# Mutating a nanobody against Cmr5

The starting design is a 123-residue nanobody (VHH) that sits against a helical face of Cmr5, a CRISPR type III-B/RAMP module-associated protein from Aquificae. The structures and binding effects here are all computed, not measured, so they may be mistaken.

Target sequence: MNSQKLDNIEALTSKIAFEIVSKIQESKDKTKLKNLIDKSLGILSNNGIYAYYVFIISQKEEAIQIFLDELEEIFNIAKPNDKEYSHQNREEYFQLLSENLHKLLFIKQLLEKTLIYARYHAKALGD

Starting nanobody: DVQLVESGGGLVQPGGSLRLSCAASGFTVSSHATGWFRQAPGKEREFIGAIDEGPGAIFYAISEKGRFTISRDNSKNTLYLQMNSLRPEDTAVYYCAKVSLDGLQGDNTKDYWGQGTLVTVSS

Backbone model:
């Protein structure tokens, strides 16, 4: 992996985080969705990416779209068994990802970074 | 009695550089996430960058990557923002903050903000 690809990945996580917060600010549920940034990051960090998935899929559709589908580009950096993440195969994607420790840890790190960026963007806006 | 005090703001010409300082008291900067934010006239406050606790991963907003550098001096309990290649659109009040990373634990969810220091970039 060359340094240009690594820089592009870093820029991607920062960009997606900004977009997530922008969508949250447009929502009628923005306070609840901002709190989900913190809650989901804690679950991810303490319990792993499958726990994150299970937590988010239990939420309302808007939260599922923001905290999973908006991250599609990140998930598709690592395609377990060449399976792309999509709206329609979420469960299969995460089951296959959980079977590949290297890809699992790599995606976990990128997702953590993305959520940390999102937290900072949300905290800048206050309330 | 957490307190953060920004200093080093002022008037600077486009293309210039400026170093801001944030003196912290009531907590140890290396034990908490700390960062820089700014608010331009008529705009929402925006994130610039932060240093995480411990060995200190650094996070930068994409718009400021390459021009701004965050550092800290643990012996002085101080956070720094080095700003290079300044542009008129960087004119803002700059804030440092102690940022909570855990929204599930009581008082640990509170963020603490400095009063800000004004940076004006103008010819």
């Amino acid at each position: 992996m060359n340094s240009q690809k690594l820089d592009n990945i870093e820029a991607l996580t920062s960009k997606i985080a900004f977009e997530i917060v922008s969508k949250i600010q447009e929502s009628k549920d923005k306070t609840k969705l901002k709190n989900l940034i913190d809650k989901s990051l804690g679950i991810l960090s303490n319990n792993g990416i499958y726990a994150y998935y299970v937590f988010i899929i239990s939420q309302k559709e808007e939260a599922i779209q923001i905290f999973l589908d908006e991250l599609e580009e990140i998930f598709n950096i690592a395609k377990p068994n060449d399976k792309e993440y999509s709206h329609q195969n979420r469960e299969e994607y995460f089951q296959l990802l959980s079977e590949n420790l290297h890809k699992l840890l790599f995606i976990k790190q990128l997702l953590e970074k993305t959520l940390i960026y999102a937290r900072y963007h949300a905290k800048a806006l206050g309330d | 009695d957490v307190q953060l005090v920004e200093s080093g703001g002022g008037l600077v010409q486009p293309g210039g550089s400026l170093r801001l300082s944030c003196a912290a008291s009531g907590f140890t900067v290396s034990s908490h996430a700390t960062g820089w934010f700014r608010q331009a006239p008529g705009k929402e406050r925006e994130f610039i960058g932060a240093i995480d606790e411990g060995p200190g991963a650094i996070f930068y907003a994409i718009s400021e990557k390459g021009r701004f550098t965050i550092s800290r001096d643990n012996s002085k309990n101080t956070l720094y923002l080095q700003m290079n290649s300044l542009r008129p659109e960087d004119t803002a009040v700059y804030y440092c903050a102690k940022v909570s990373l855990d929204g599930l634990q009581g008082d640990n969810t509170k963020d603490y903000w400095g009063q800000g220091t004004l940076v004006t970039v103008s010819s």

Numbering is sequential along each chain, with no antibody scheme applied.

The nanobody uses its framework as well as its loops. Framework residues F37, E44 and R45 cover target A124 and L125, while binder F47, A50 and F59 gather around target Y120. In CDR3, L101 lies against target R119 and Y120. Binder V99, S100, D111 and W113 surround target K123, with D111 supplying a salt bridge.

Each mutant is built on and compared with the parent sequence, meaning the best design up to that point.

## A50→V and F59→A

Both mutations are in CDR2, where A50 touches target Y120 and F59 spreads over target I116, Y117 and Y120. Computed against the parent sequence, the pair is flat for binding.

Both new residues touch target Y120, but A59 no longer reaches I116 or Y117. Meanwhile, binder I62 meets target E10, and binder K65 forms a salt bridge with it. Gains and losses may cancel, though the two mutations cannot be judged separately. Neither is kept.

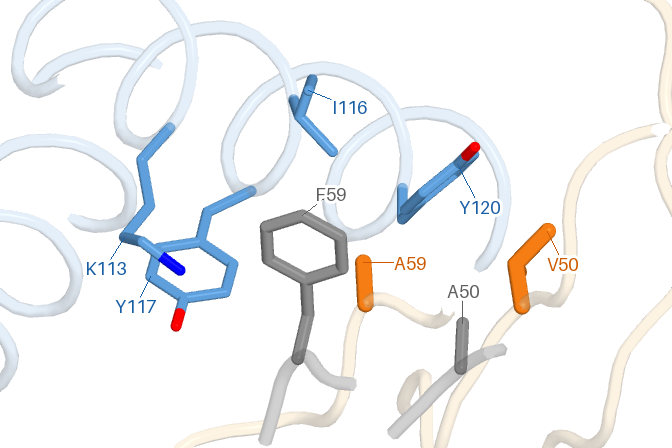
A50→V and F59→A, with old side chains in gray, new ones in orange, and target K113, I116, Y117 and Y120 in blue. These views use one predicted model apiece and draw its polar contacts as dashes; the description keeps to bonds found in a majority of the models.

## Q105→G

Q105, in CDR3, has no lasting contact with the target. One would expect the Q105→G mutant to bind more tightly than the parent sequence.

G105 only grazes target K39. Binder K65 gains a salt bridge to target D7, and binder L101 loses its backbone hydrogen bond to target R119. These contacts do not clearly explain the gain, although glycine may let the loop adopt a more comfortable shape. G105 is carried forward.

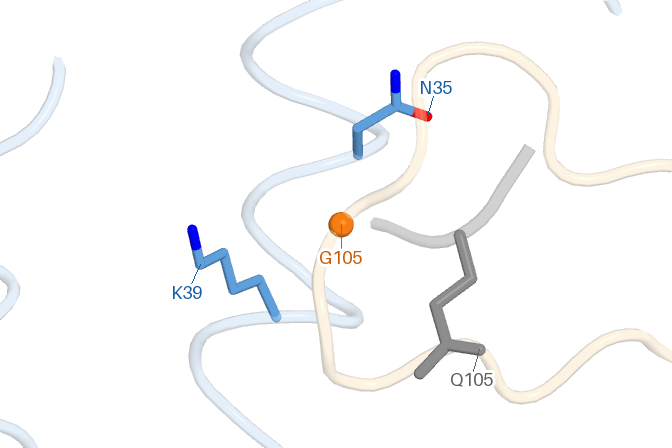
Q105→G near target N35 and K39, with the old binder superimposed on the new pose.

## L101→I

L101 rests against target R119, and this CDR3 mutation moves its branch point closer to the backbone. Here is the prediction for L101→I: binding is up.

I101 rests against the same arginine, and the bridge from binder K65 to target D7 disappears, so the contacts offer no obvious reason. Perhaps the β-branched side chain fits better or restricts the loop usefully. I101 joins the parent sequence.

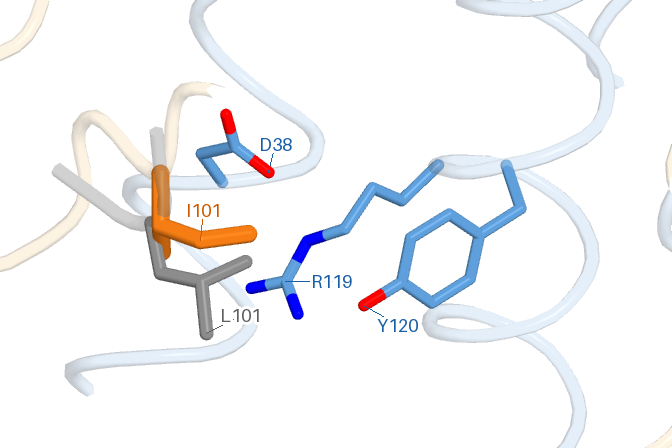
L101→I beside target D38, R119 and Y120.

## D111→R

D111, near the end of CDR3, forms a salt bridge with target K123. The model suggests that D111→R leaves affinity far lower than before.

The mutant has no reliable bound pose from which to read contacts. The likely trouble is that an attraction to the lysine has become a repulsion, with extra bulk added. D111 stays.

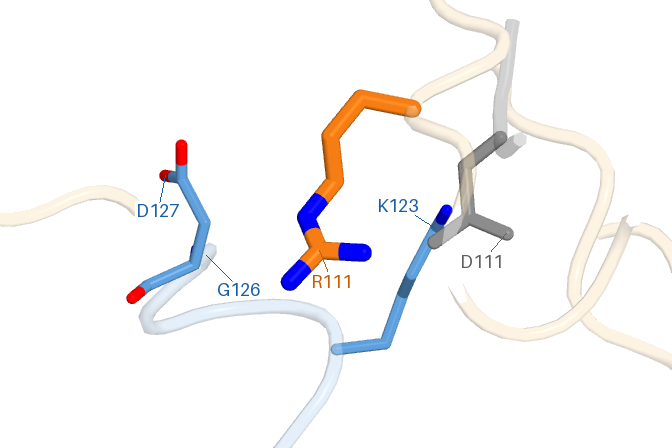
D111→R with target K123, G126 and D127.

## V99→L

V99 in CDR3 touches both Y120 and K123 of the target. Set against the parent sequence, V99→L computes as about neutral for binding.

Leucine keeps both partners, and binder F59 picks up contact with target Y120. There seems to be room for a slightly larger hydrophobic residue, but no clear reward for it, so valine is retained.

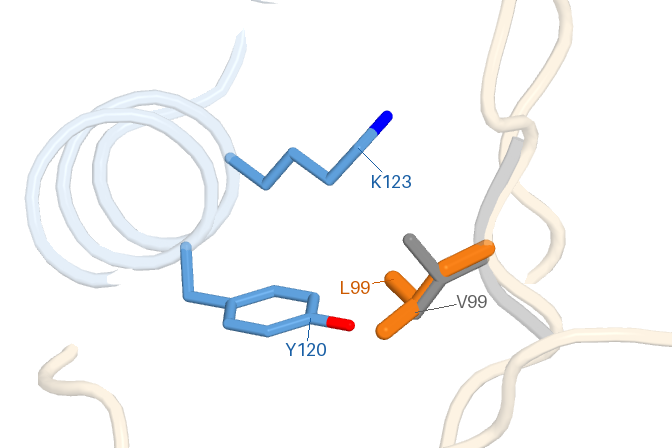
V99→L next to target Y120 and K123.

## V99→E

The same valine, lying against target Y120 and K123, now becomes an acid. One would expect this mutant to bind far more weakly than the parent sequence.

No dependable placement on the target emerges. A nearby lysine might seem to invite glutamate, but valine probably meets the lysine's hydrocarbon stem and the tyrosine ring, where burying a charge would be costly. That also fits the tolerance for leucine. The mutation is dropped.

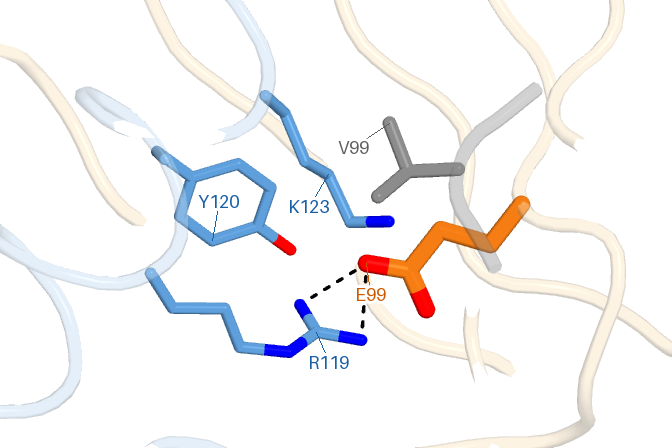
V99→E among target R119, Y120 and K123.

## S100→H

S100 in CDR3 hydrogen bonds to target K123 through its backbone. The predicted call for S100→H is that binding is flat.

Histidine makes the same bond. A main-chain interaction can survive a side-chain swap if the loop holds its shape, which probably explains the indifference. The parent sequence keeps serine.

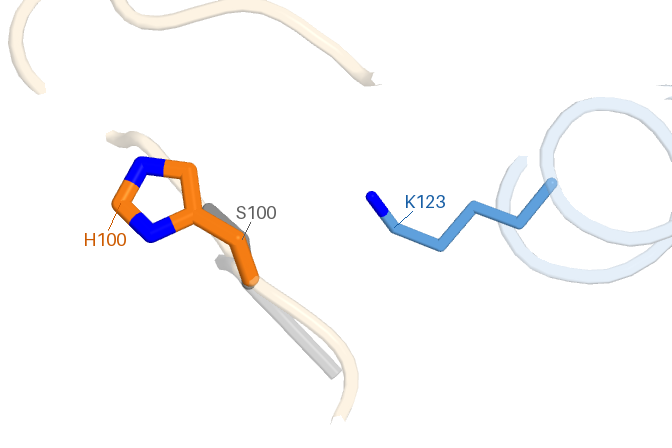
S100→H alongside target K123.

## F59→Y and D111→Q

In the parent sequence, binder F59 lies across target K113, I116 and Y117, while binder D111 pairs with target K123. The model suggests that these mutations together leave affinity much lower.

The complex is too uncertain to assign contacts. Losing the charge at 111 is the stronger suspect, given the arginine mutant, but the added hydroxyl at 59 is not tested alone and could contribute. Neither mutation is kept.

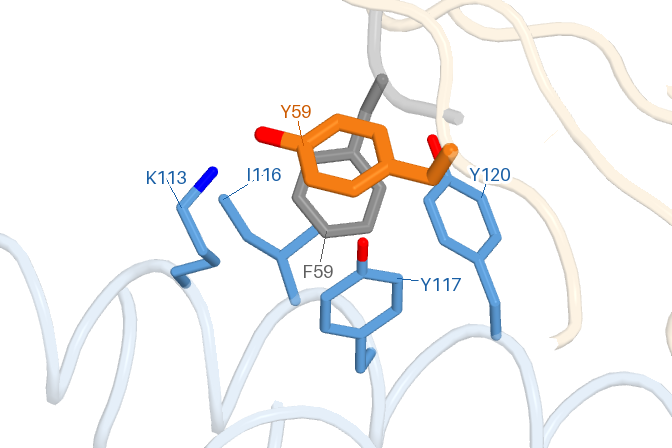
F59→Y with target K113, I116, Y117 and Y120.

## I101→R

Binder I101 leans on target R119 and here becomes an arginine itself. Computed against the parent sequence, I101→R is negative for binding.

R101 still touches target R119, but brings its own positive charge close. Repulsion plausibly outweighs whatever packing the long side chain offers, and I101 remains.

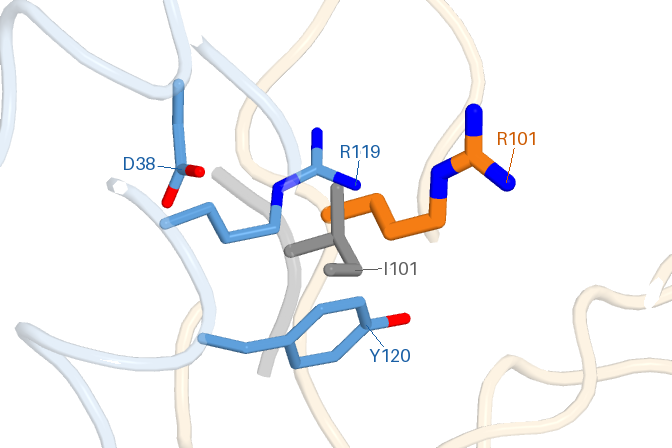
I101→R near target D38, R119 and Y120.

## D111→L

This mutation swaps the CDR3 aspartate that pairs with target K123 for a hydrophobic residue of similar shape. One would expect the mutant to bind much more weakly than its parent.

It settles into no trustworthy pose. Since leucine adds no positive charge, the result suggests that losing the carboxylate is damaging even without repulsion. Leucine is not adopted.

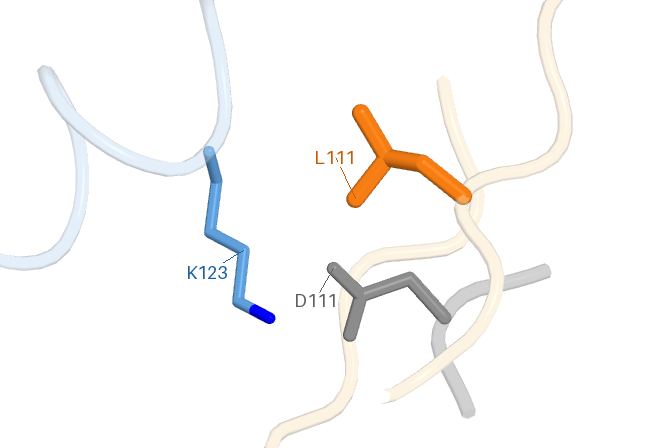
D111→L beside target K123.

## D111→S

Here a small polar residue replaces binder D111 opposite target K123. The call for D111→S is that predicted binding is down, though less steeply than with arginine or leucine.

S111 gives up the salt bridge and hydrogen bonds to target D127 through both backbone and side chain. Those bonds may partly compensate, but aspartate keeps its place.

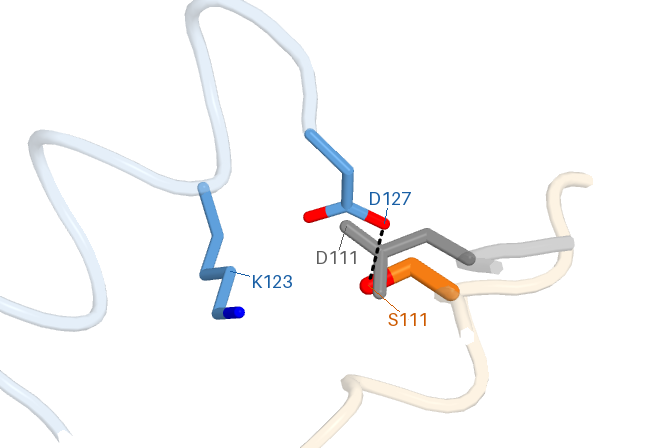
D111→S with target K123 and D127.

## G103→E and L104→S

In CDR3, G103 only brushes target D38 and K39, and L104 by now has no persistent contact. The model suggests that the pair leaves affinity higher than before.

E103 packs against target D38 and G42 and forms a salt bridge with target R119, while S104 just skims target K39. The bridge is an appealing explanation, but replacing an idle hydrophobic leucine with serine may also help, so the credit belongs to the pair. Both enter the parent sequence.

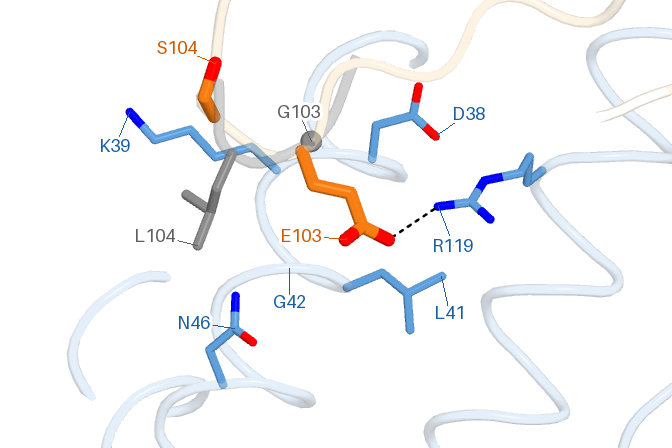
G103→E and L104→S amid target D38, K39, G42 and R119.

## I101→D and S104→W

Binder I101 sits against target R119, and binder S104 makes glancing contact with target K39. Computed against the parent sequence, this double mutant is strongly negative for binding.

D101 hardly reaches target D38 and R119, and W104 finds no stable partner. Binder E103 loses its bridge to target R119, and binder D102 loses its backbone hydrogen bond to target D38. In the framework, F47 gains target H121 and I62 shifts from target E10 to A11. The loop probably sits differently, whether from crowded acids, tryptophan's bulk or both. Both mutations are discarded.

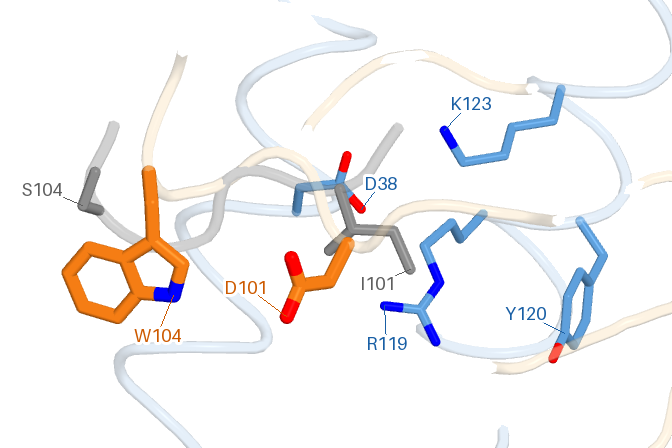
I101→D and S104→W with target D38, R119, Y120 and K123.

## I101→L

This mutation returns binder I101, still against target R119, to the starting leucine, now with E103 and S104 nearby. One would expect weaker binding than with the parent sequence.

Leucine still contacts the arginine, but binder E103 loses its salt bridge to it, and the backbone bond from binder D102 to target D38 goes too. Isoleucine is thus preferred in both backgrounds, possibly because it helps position the neighboring loop residues. It is retained.

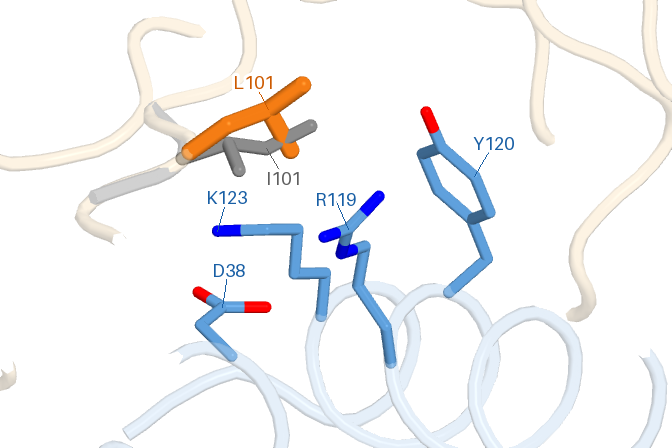
I101→L among target D38, R119, Y120 and K123.

## T109→N

T109 in CDR3 makes only faint contact with target T31, N35 and D127. Here is the computed call for T109→N: binding is flat.

Asparagine keeps just a light touch on target D127. Trading small polar residues at the edge of the interface apparently matters little, and threonine stays.

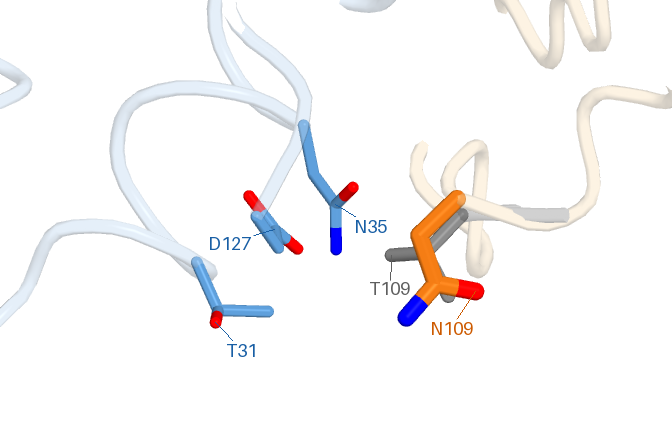
T109→N near target T31, N35 and D127.

## F59→D

The CDR2 ring of F59 covers target K113, I116 and Y117. The model suggests that F59→D leaves affinity about where it was.

Aspartate touches only target I116, and no new contact accounts for the tolerance. Together with the earlier mutant containing F59→A, this suggests that the ring contributes less than its footprint implies. The parent sequence is unchanged.

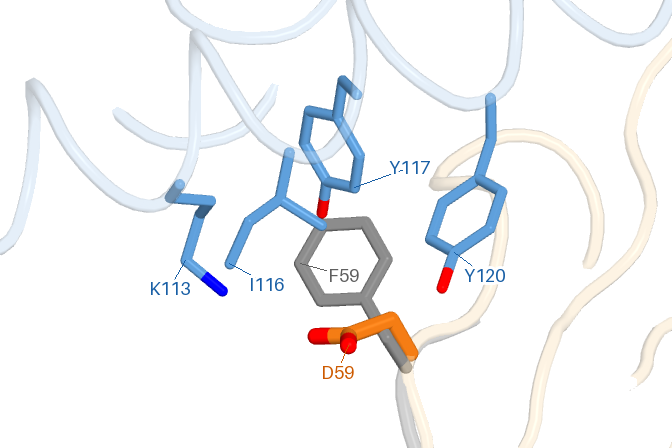
F59→D beside target K113, I116, Y117 and Y120.

## The final design

The best design carries L101→I, G103→E, L104→S and Q105→G, all in CDR3. It is predicted to bind far better than the starting nanobody, with a confidently modelled interface.

Final sequence: DVQLVESGGGLVQPGGSLRLSCAASGFTVSSHATGWFRQAPGKEREFIGAIDEGPGAIFYAISEKGRFTISRDNSKNTLYLQMNSLRPEDTAVYYCAKVSIDESGGDNTKDYWGQGTLVTVSS

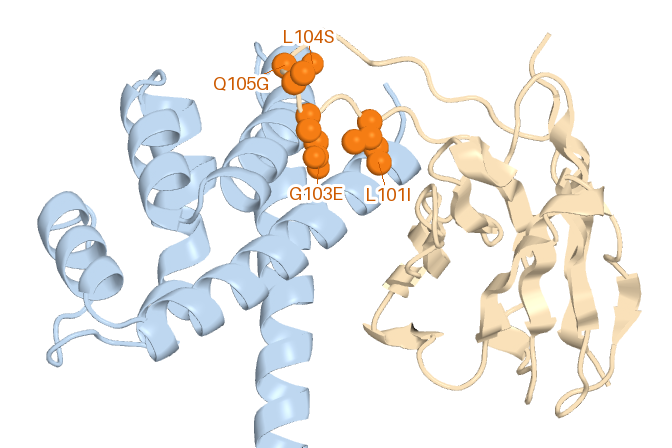
The whole final complex, with Cmr5 in pale blue, the nanobody in pale orange, and side chains that differ from the start as orange spheres.

## What Cmr5 wants from a binder

The predictions favor a CDR3 that meets target K123 and R119 with both an acid and hydrophobic packing. For K123, that means binder D111, which outperforms every replacement tried, and valine or leucine at 99. For R119, it means binder I101 and E103, the latter supported only in combination with S104. Glycine is preferred to glutamine at 105.

Around this core, binder S100, D102 and D107 hydrogen bond to target K123, D38 and N35, respectively. Framework residues F37, E44, R45, F47 and W113 cover target Y120 and K123 to L125, although no mutant tests their importance. Binder positions 50, 59, 100 and 109 appear to allow some change, without a clear gain.

The predictions argue against removing the acid at binder position 111, putting glutamate at 99, using arginine or leucine at 101, or combining D101 with W104. They favor acids where they can reach the charged tips of the target's lysine and arginine, and nonpolar residues where the binder packs alongside those side chains.